The site on this DUF2188 domain-containing protein from Actinomycetes poses a mixed chemical problem. A helix presents nonpolar side chains among charged ones, and a neighbouring strand offers backbone hydrogen bonds. A binder has to cover the greasy surface without stranding the polar groups around it.

Target sequence: MATSVTHEVWIELCSGGRAFVGQEIATRAEASAIANTWIRIARDEPDGMHETMTGSGIVVRGSAIVAVRVQKEVPRRPLAPPRDGSWL

Starting design, a 94-residue minibinder: SPPRYRLMVTPVMRIGPDGRRRALLHILAINEDAEDAEDADPAARADLEIVEVPVEVARRFGLDRPTRLPPSGASLEEVRRLARELAERLEAAA

This is the structural model for those sequences.
């Protein structure tokens, strides 16, 4: 299986900490979509409390988010091909 | 040739004032031909739908994690229609 680049998405907090909101994301477009969701939370819901459903479960107030970053990573192990969701 | 899109769902857990957790499902278009979602049509960069459901409903649909959905290669109009349809199904299940 050919090694491919994956993406991590994380938020930087005013406390100086960070939290992952996406890991092993196959494409830049998907990672950007995740990042944009958290950017909108930070801008539009400064008092809202949110938690990632795929990360550590850290609870974040929108006003605590100072940055959202997408970072490319080369995986250490081969990844299974991503599976599409099913809704039809 | 026109841009090609597909749907993606980005879930977050919203914690209400009563401390109860609900899944907030952001349904959006991904431009399959762009390296950056911000290069897409501004209308495609916004959420197409946002649906709040109980966490168990999100899990039942397999939408409790960032998920791309078929079909690929759709027009923007098609993914808007599919996003509305998905939102309606989620709301009915909630």
């Amino acid at each position: 299986m050919a090694t491919s680049v994956t993406h991590e998405v994380w938020i930087e907090l005013c406390s100086g900490g960070r939290a992952f909101v996406g890991q092993e994301i196959a494409t830049r477009a998907e990672a950007s979509a995740i990042a944009n969701t958290w950017i909108r939370i930070a801008r539009d819901e400064p008092d809202g409390m949110h938690e990632t459903m795929t990360g550590s479960g850290i609870v974040v107030r929108g006003s605590a988010i100072v940055a959202v970053r997408v970072q490319k990573e080369v995986p250490r192990r081969p990844l299974a091909p991503p599976r599409d969701g099913s809704w039809l | 040739s026109p841009p090609r899109y597909r749907l993606m769902v980005t879930p977050v857990m919203r914690i209400g004032p009563d401390g109860r957790r609900r899944a907030l499902l952001h349904i959006l278009a991904i431009n399959e031909d762009a390296e950056d979602a911000e290069d897409a049509d501004p209308a495609a960069r916004a959420d197409l739908e946002i649906v709040e459901v109980p966490v168990e409903v999100a899990r039942r649909f397999g939408l409790d994690r960032p998920t791309r959905l078929p079909p690929s290669g759709a027009s923007l109009e098609e993914v808007r229609r599919l996003a509305r349809e998905l939102a309606e199904r989620l709301e009915a299940a909630a």

Every structure and binding effect described here is a prediction from computation, not a measurement. Each trial modifies the template, the best design so far. Replaced residues always belong to the binder, and the partners they touch belong to the target.

## Trial 1

This trial puts glutamine in place of Met13, threonine in place of Ile15, arginine in place of His26 and isoleucine in place of Arg68. Met13 and Ile15, on the first strand, pair backbones with target Glu51 and Met49 and cover Met53 and Val59, respectively. His26 touches Thr37, while Arg68 contacts Glu30 and Gly85 and forms a salt bridge with Asp84.

The design is predicted to bind far worse. Thr15 loses the strand pairing, Ile68 keeps only Glu30, and Arg26 brings a positive charge near target Arg40. Any of these could contribute.

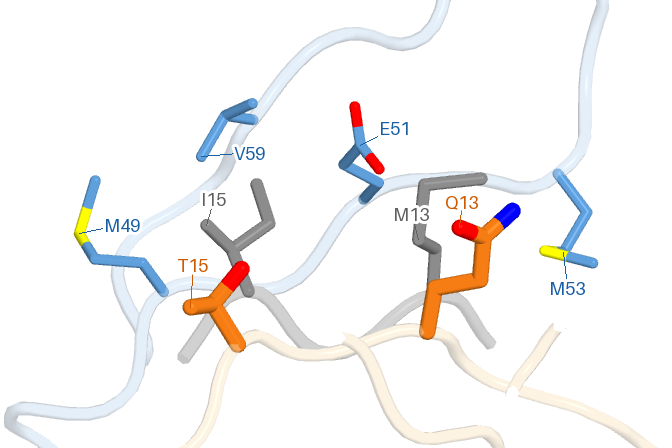
Glutamine in place of Met13 and threonine in place of Ile15 near target Met49, Glu51, Met53 and Val59, with old side chains gray, new ones orange and target residues blue. Dashes in these pictures mark polar contacts in a single prediction; some don't hold up in repeat predictions, and the text doesn't count them.

## Trial 2

The only replacement is histidine in place of Arg14, which forms a salt bridge with target Glu45 and lies against His50.

The modelled interaction gets weaker. His14 still meets His50, but the salt bridge is gone, probably because histidine is shorter and mostly uncharged.

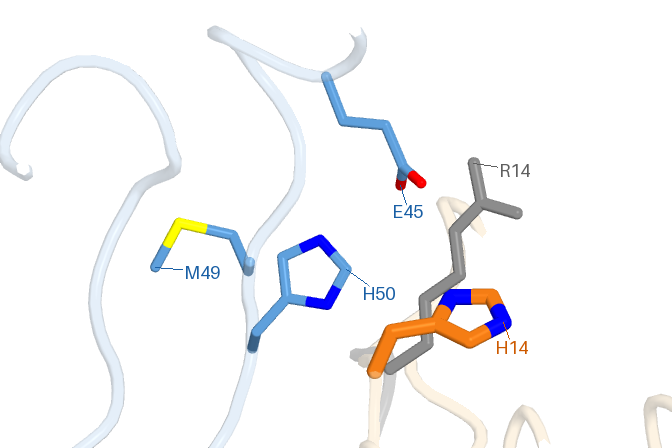
Histidine in place of Arg14, with target Glu45, Met49 and His50.

## Trial 3

The binder receives histidine in place of Arg6, leucine in place of Ile15, valine in place of Ile30 and tyrosine in place of Pro70. These originally touch, in order, target Asp84, Met49 and Val59, Ala29 and Glu30, and Trp87.

The combination is predicted to be damaging. Tyr70 makes new contacts from target Pro82 to Gly85, but His6 trades the Asp84 salt bridge for a hydrogen bond to Glu30, and Leu15 lets go of Val59. The losses may outweigh the gains.

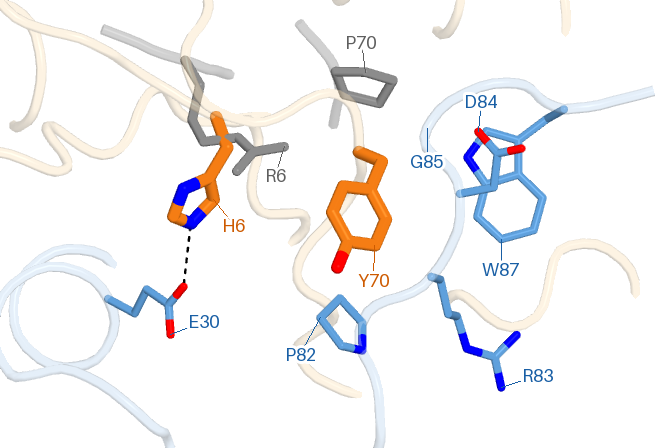
Tyrosine in place of Pro70 and histidine in place of Arg6, with target Glu30, Pro82 through Gly85, and Trp87.

## Trial 4

Here the replacements are leucine in place of His26, leucine in place of Glu35, glutamine in place of Arg65 and tyrosine in place of Arg68. His26 rests on target Thr37, Arg68 bridges to Asp84, and the other two, both in loops, only graze the target.

Predicted binding is essentially unchanged, and the template stays. Tyr68 keeps Glu30 and Gly85 without the salt bridge, while Leu35 gains a backbone bond to Ala29 and Gln65 meets Arg83. Either that bridge is dispensable or the new contacts compensate.

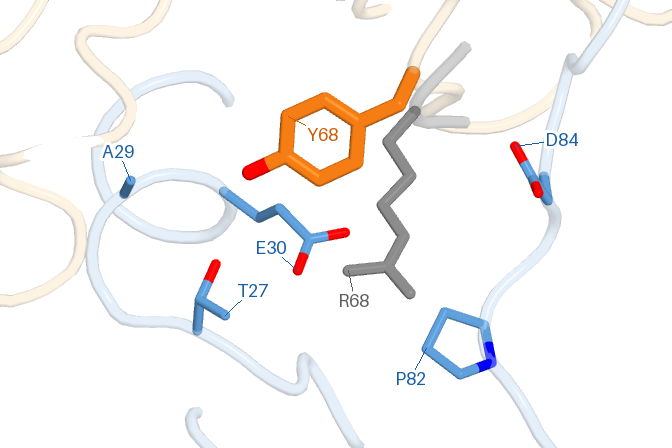
Tyrosine in place of Arg68, with target Thr27, Ala29, Glu30, Pro82 and Asp84.

## Trial 5

This trial has threonine in place of Asp36, a loop residue that brushes target Arg28.

The replacement is predicted to be tolerated, with no gain, and is not kept. Thr36 settles against Arg28, suggesting that this peripheral position needs no negative charge.

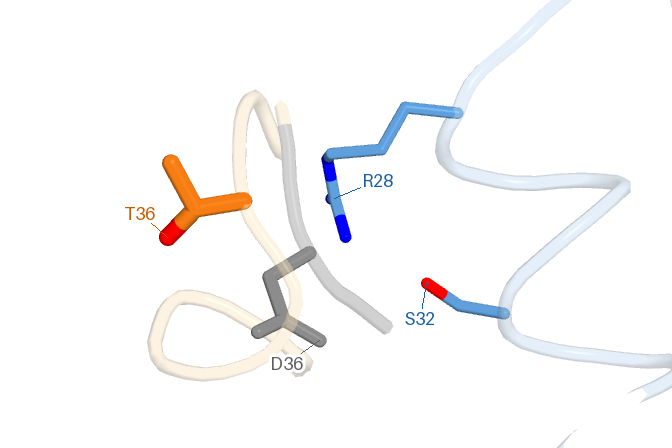
Threonine in place of Asp36, with target Arg28 and Ser32.

## Trial 6

The design carries isoleucine in place of Arg6, isoleucine in place of Arg14, glutamate in place of Asp36 and alanine in place of Leu82. The arginines pair with target Asp84 and Glu45, Asp36 skims Arg28, and Leu82 leans on Trp87.

The modelled interaction gets much weaker, and no reliable complex emerges. Removing both salt bridges is a plausible cause, consistent with trial 2, but there are no contacts to inspect.

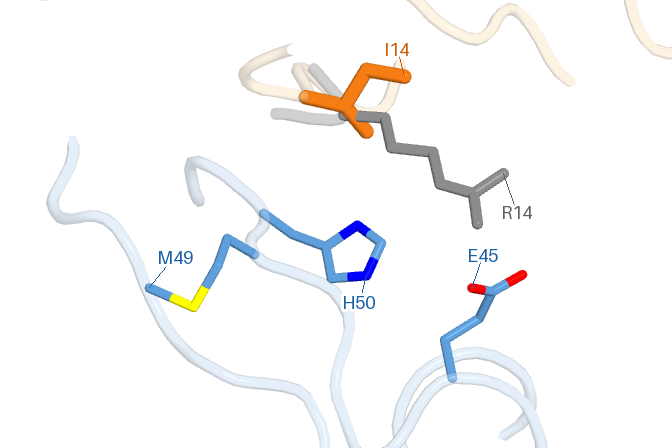
Isoleucine in place of Arg14, with target Glu45, Met49 and His50.

## Trial 7

Next come threonine in place of Arg14, aspartate in place of Glu35 and serine in place of Asp47. Arg14 pairs with target Glu45 and Asp47 with Arg40, while Glu35 lies loosely by Arg28 and Ala29.

This design is predicted to bind worse. Thr14 hydrogen-bonds to His50, but both salt bridges vanish. Arg14 is the likelier source of the loss, since replacing it alone also hurts the prediction.

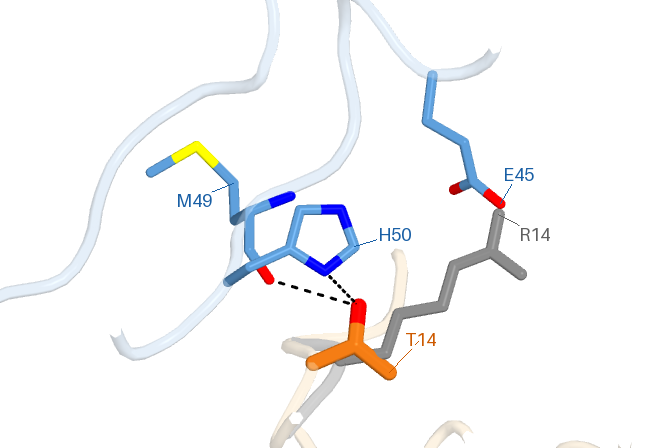
Threonine in place of Arg14, with target Glu45, Met49 and His50.

## Trial 8

This trial combines leucine in place of Val12, serine in place of Met13 and proline in place of Arg68. Val12 nestles among target Trp38, Ile41 and His50, Met13 contacts Glu51 and Met53, and Arg68 bonds to the Gly85 backbone.

The set is predicted to be severely damaging, leaving the binder's placement uncertain. Leucine may fit the Val12 pocket poorly, and proline, lacking a backbone NH, could disrupt the fourth strand. Neither idea is tested alone.

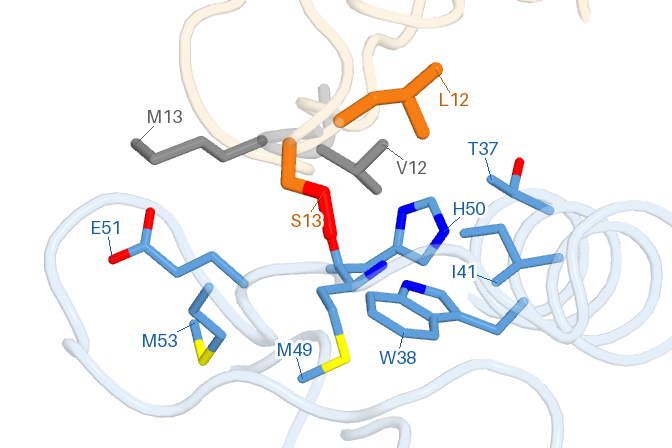
Leucine in place of Val12 and serine in place of Met13, with target Thr37, Trp38, Ile41, His50, Glu51 and Met53.

## Trial 9

The single replacement is valine in place of Thr10, which lies on the first strand against target Ile34 and Thr37.

The design is predicted to bind better and becomes the template. Val10 touches the same residues. It has nearly threonine's shape with a methyl for the hydroxyl, so the gain probably comes from no longer burying a polar group against the helix.

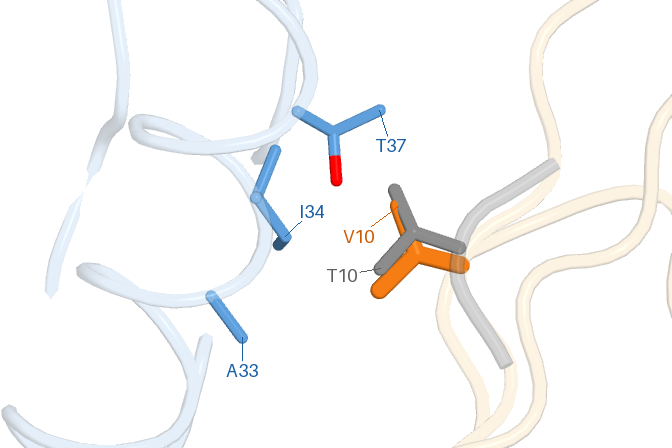
Valine in place of Thr10, with target Ala33, Ile34 and Thr37.

## Trial 10

The template receives alanine in place of Ile15, phenylalanine in place of Glu38, histidine in place of Arg45 and asparagine in place of Leu82. Ile15 holds target Met49 and Val59, Glu38 forms a salt bridge with Arg28, Arg45 touches Ala33, and Leu82 now just grazes Leu88.

Predicted binding falls sharply, and the binder shifts position. His45 finds a backbone bond to Arg40, but Ala15 has no lasting contact and the Arg28 bridge disappears. As in trial 1, a smaller residue at 15 accompanies lost strand pairing, which may explain part of the decline.

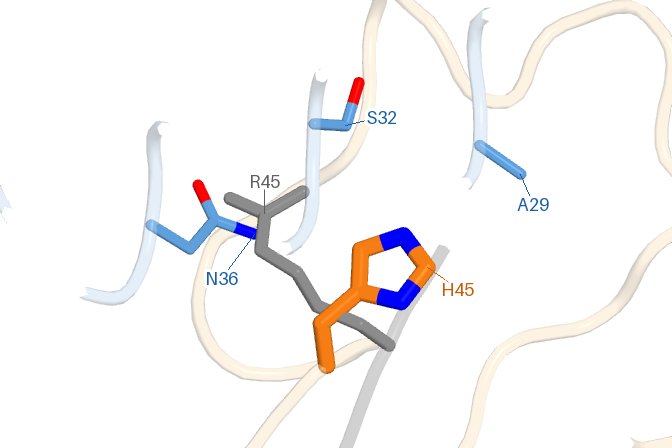
Histidine in place of Arg45, with target Ala29, Ser32 and Asn36 and the old binder overlaid on the new pose.

## Trial 11

This trial puts isoleucine in place of Phe61, a first-helix residue in slight contact with target Trp87.

The modelled interaction holds about level, and the template is unchanged. Ile61 makes no persistent contact, so the original touch probably contributes little.

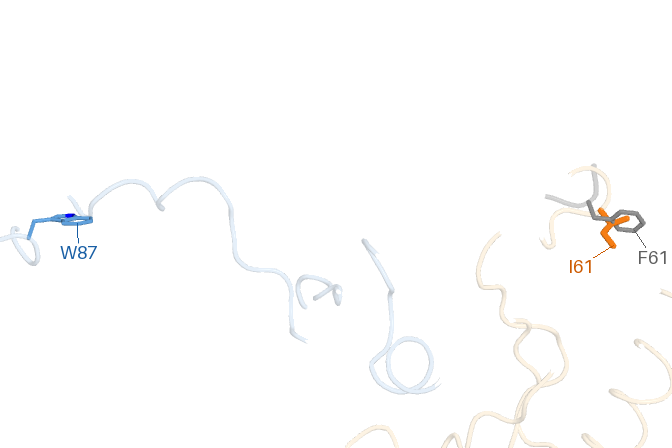
Isoleucine in place of Phe61, with target Trp87.

## Trial 12

The replacements are phenylalanine in place of Val12, glutamine in place of Arg21 and lysine in place of Arg68. Val12 sits against target Ile41 and His50, Arg21 pairs with Glu51, and Arg68 now pairs with Glu30.

The result is predicted to bind far worse, with no dependable docking arrangement. Crowding at position 12 would fit trial 8, although both trials also alter Arg68 and this one removes the charge facing Glu51.

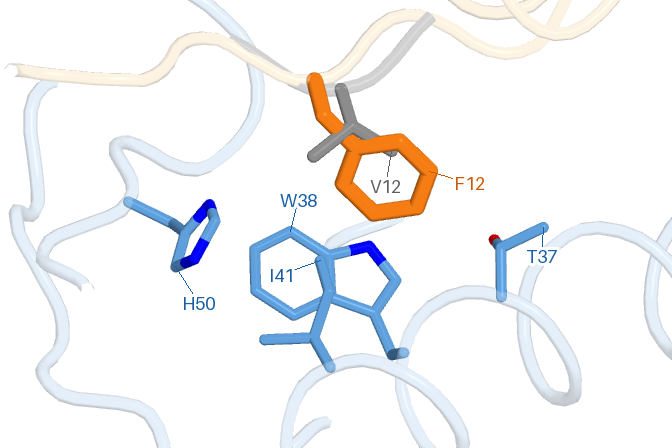
Phenylalanine in place of Val12, with target Thr37, Trp38, Ile41 and His50.

## Trial 13

Here the binder has phenylalanine in place of Met8, alanine in place of Met13 and threonine in place of His26. Met8 covers target Glu30 and Ile34, Met13 pairs with Glu51, and His26 touches Thr37.

The modelled interaction gets stronger, and all three are carried forward. Phe8 additionally reaches Ala33, Ala13 preserves the backbone pairing, and Thr26 only brushes Arg40. Binder Arg6 also gains a salt bridge to Glu30. Fuller coverage of the helix is a reasonable explanation, though no replacement is isolated.

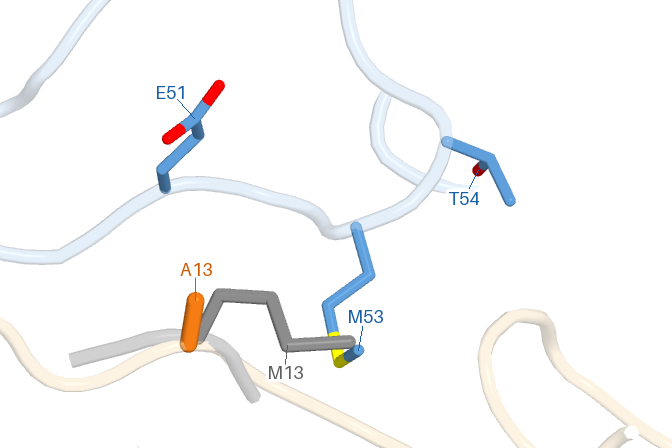
Alanine in place of Met13, with target Glu51, Met53 and Thr54.

## Trial 14

The one replacement is proline in place of Asp47, the third-strand partner of target Arg40.

It is predicted to be tolerated without benefit and is left behind. Pro47 rests against Arg40 with no salt bridge, suggesting that this charge pair matters less than the one made by Arg14.

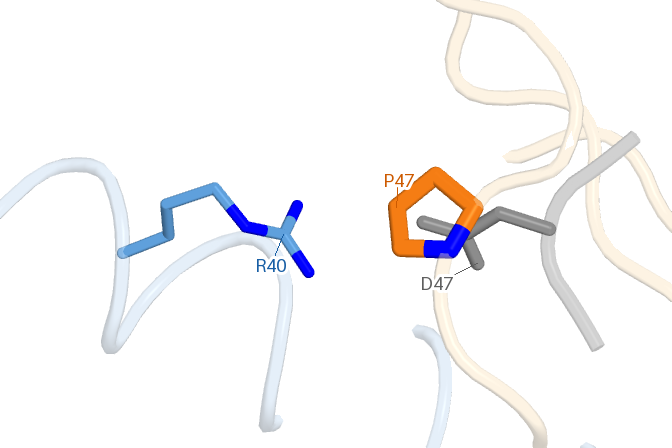
Proline in place of Asp47, with target Arg40.

## Trial 15

This trial brings isoleucine in place of Val12, tyrosine in place of Arg14, leucine in place of Arg45 and asparagine in place of Asp64. Val12 occupies its pocket by target Trp38, Arg14 pairs with Glu45, Arg45 lies on Ser32 and Ala33, and Asp64 skims Met53.

Together they are predicted to bind worse. Ile12 adds Thr37 and Leu45 adds Ala29, but Tyr14 keeps only His50, and binder Ile15 loses side-chain contact with Met49. The missing Glu45 bridge is again a likely contributor.

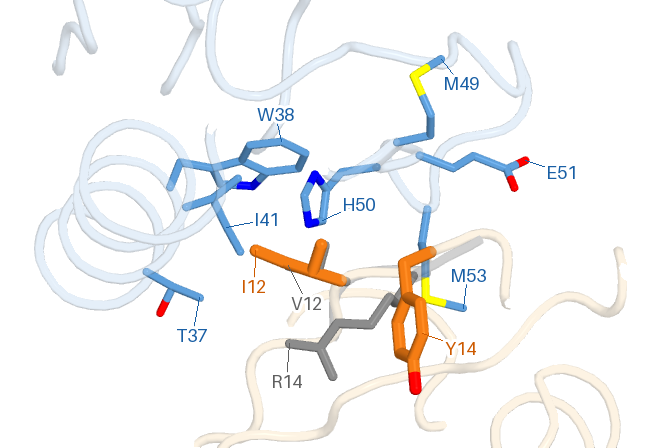
Isoleucine in place of Val12 and tyrosine in place of Arg14, with target Thr37, Trp38, Ile41, Met49, His50, Glu51 and Met53.

## Trial 16

The template receives asparagine in place of Ala13, valine in place of Leu28, serine in place of Ala37 and alanine in place of Asp41. Ala13 pairs with target Glu51, Leu28 touches Ala33, Ala37 grazes Arg28, and Asp41 has no regular partner.

The combination is predicted to be advantageous and is kept. Asn13 adds a side-chain hydrogen bond to Glu51, while the other three positions keep their contacts as before. Binder Thr26 also gains a hydrogen bond to Arg40. These bonds may explain the gain, but credit cannot be divided.

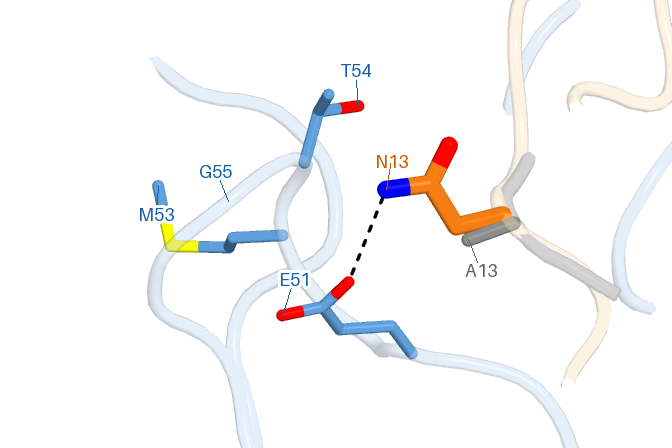
Asparagine in place of Ala13, with target Glu51, Met53, Thr54 and Gly55.

## The resulting design

The best design overall comes from trial 16: SPPRYRLFVVPVNRIGPDGRRRALLTIVAINEDAEDSEDAAPAARADLEIVEVPVEVARRFGLDRPTRLPPSGASLEEVRRLARELAERLEAAA

It differs from the start at Phe8, Val10, Asn13, Thr26, Val28, Ser37 and Ala41. It is predicted to bind far better, with a confidently modelled interface.

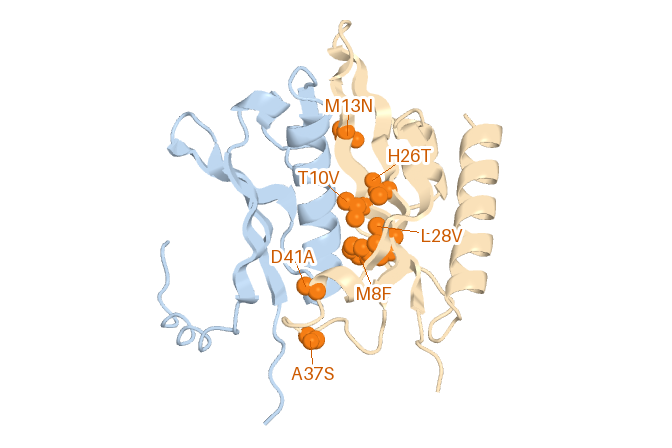
The final complex, with the target pale blue, the binder pale orange and side chains that differ from the start as orange spheres.

## What this target wants

The predictions favor a first strand that lays nonpolar side chains on the target helix: Phe8 and Val10 over target Ala33 and Ile34, and Val12 among Trp38, Ile41 and His50. Valine rather than threonine at 10 is the one gain demonstrated alone. The same strand should pair with the target's backbone through Asn13, which also bonds to the Glu51 side chain, and Ile15, which covers Met49 and Val59.

Among the charges, binder Arg14 opposite target Glu45 has the clearest support, since every design without it is predicted to bind worse. Binder Arg21 pairs with Glu51, and Arg6 and Arg68 with Glu30, but their individual worth is untested. Binder positions 36, 47 and 61 each tolerate a replacement.

On the weaker evidence of combined replacements, the predictions argue against enlarging Val12, shrinking Ile15 or putting a positive charge at binder position 26 beside target Arg40.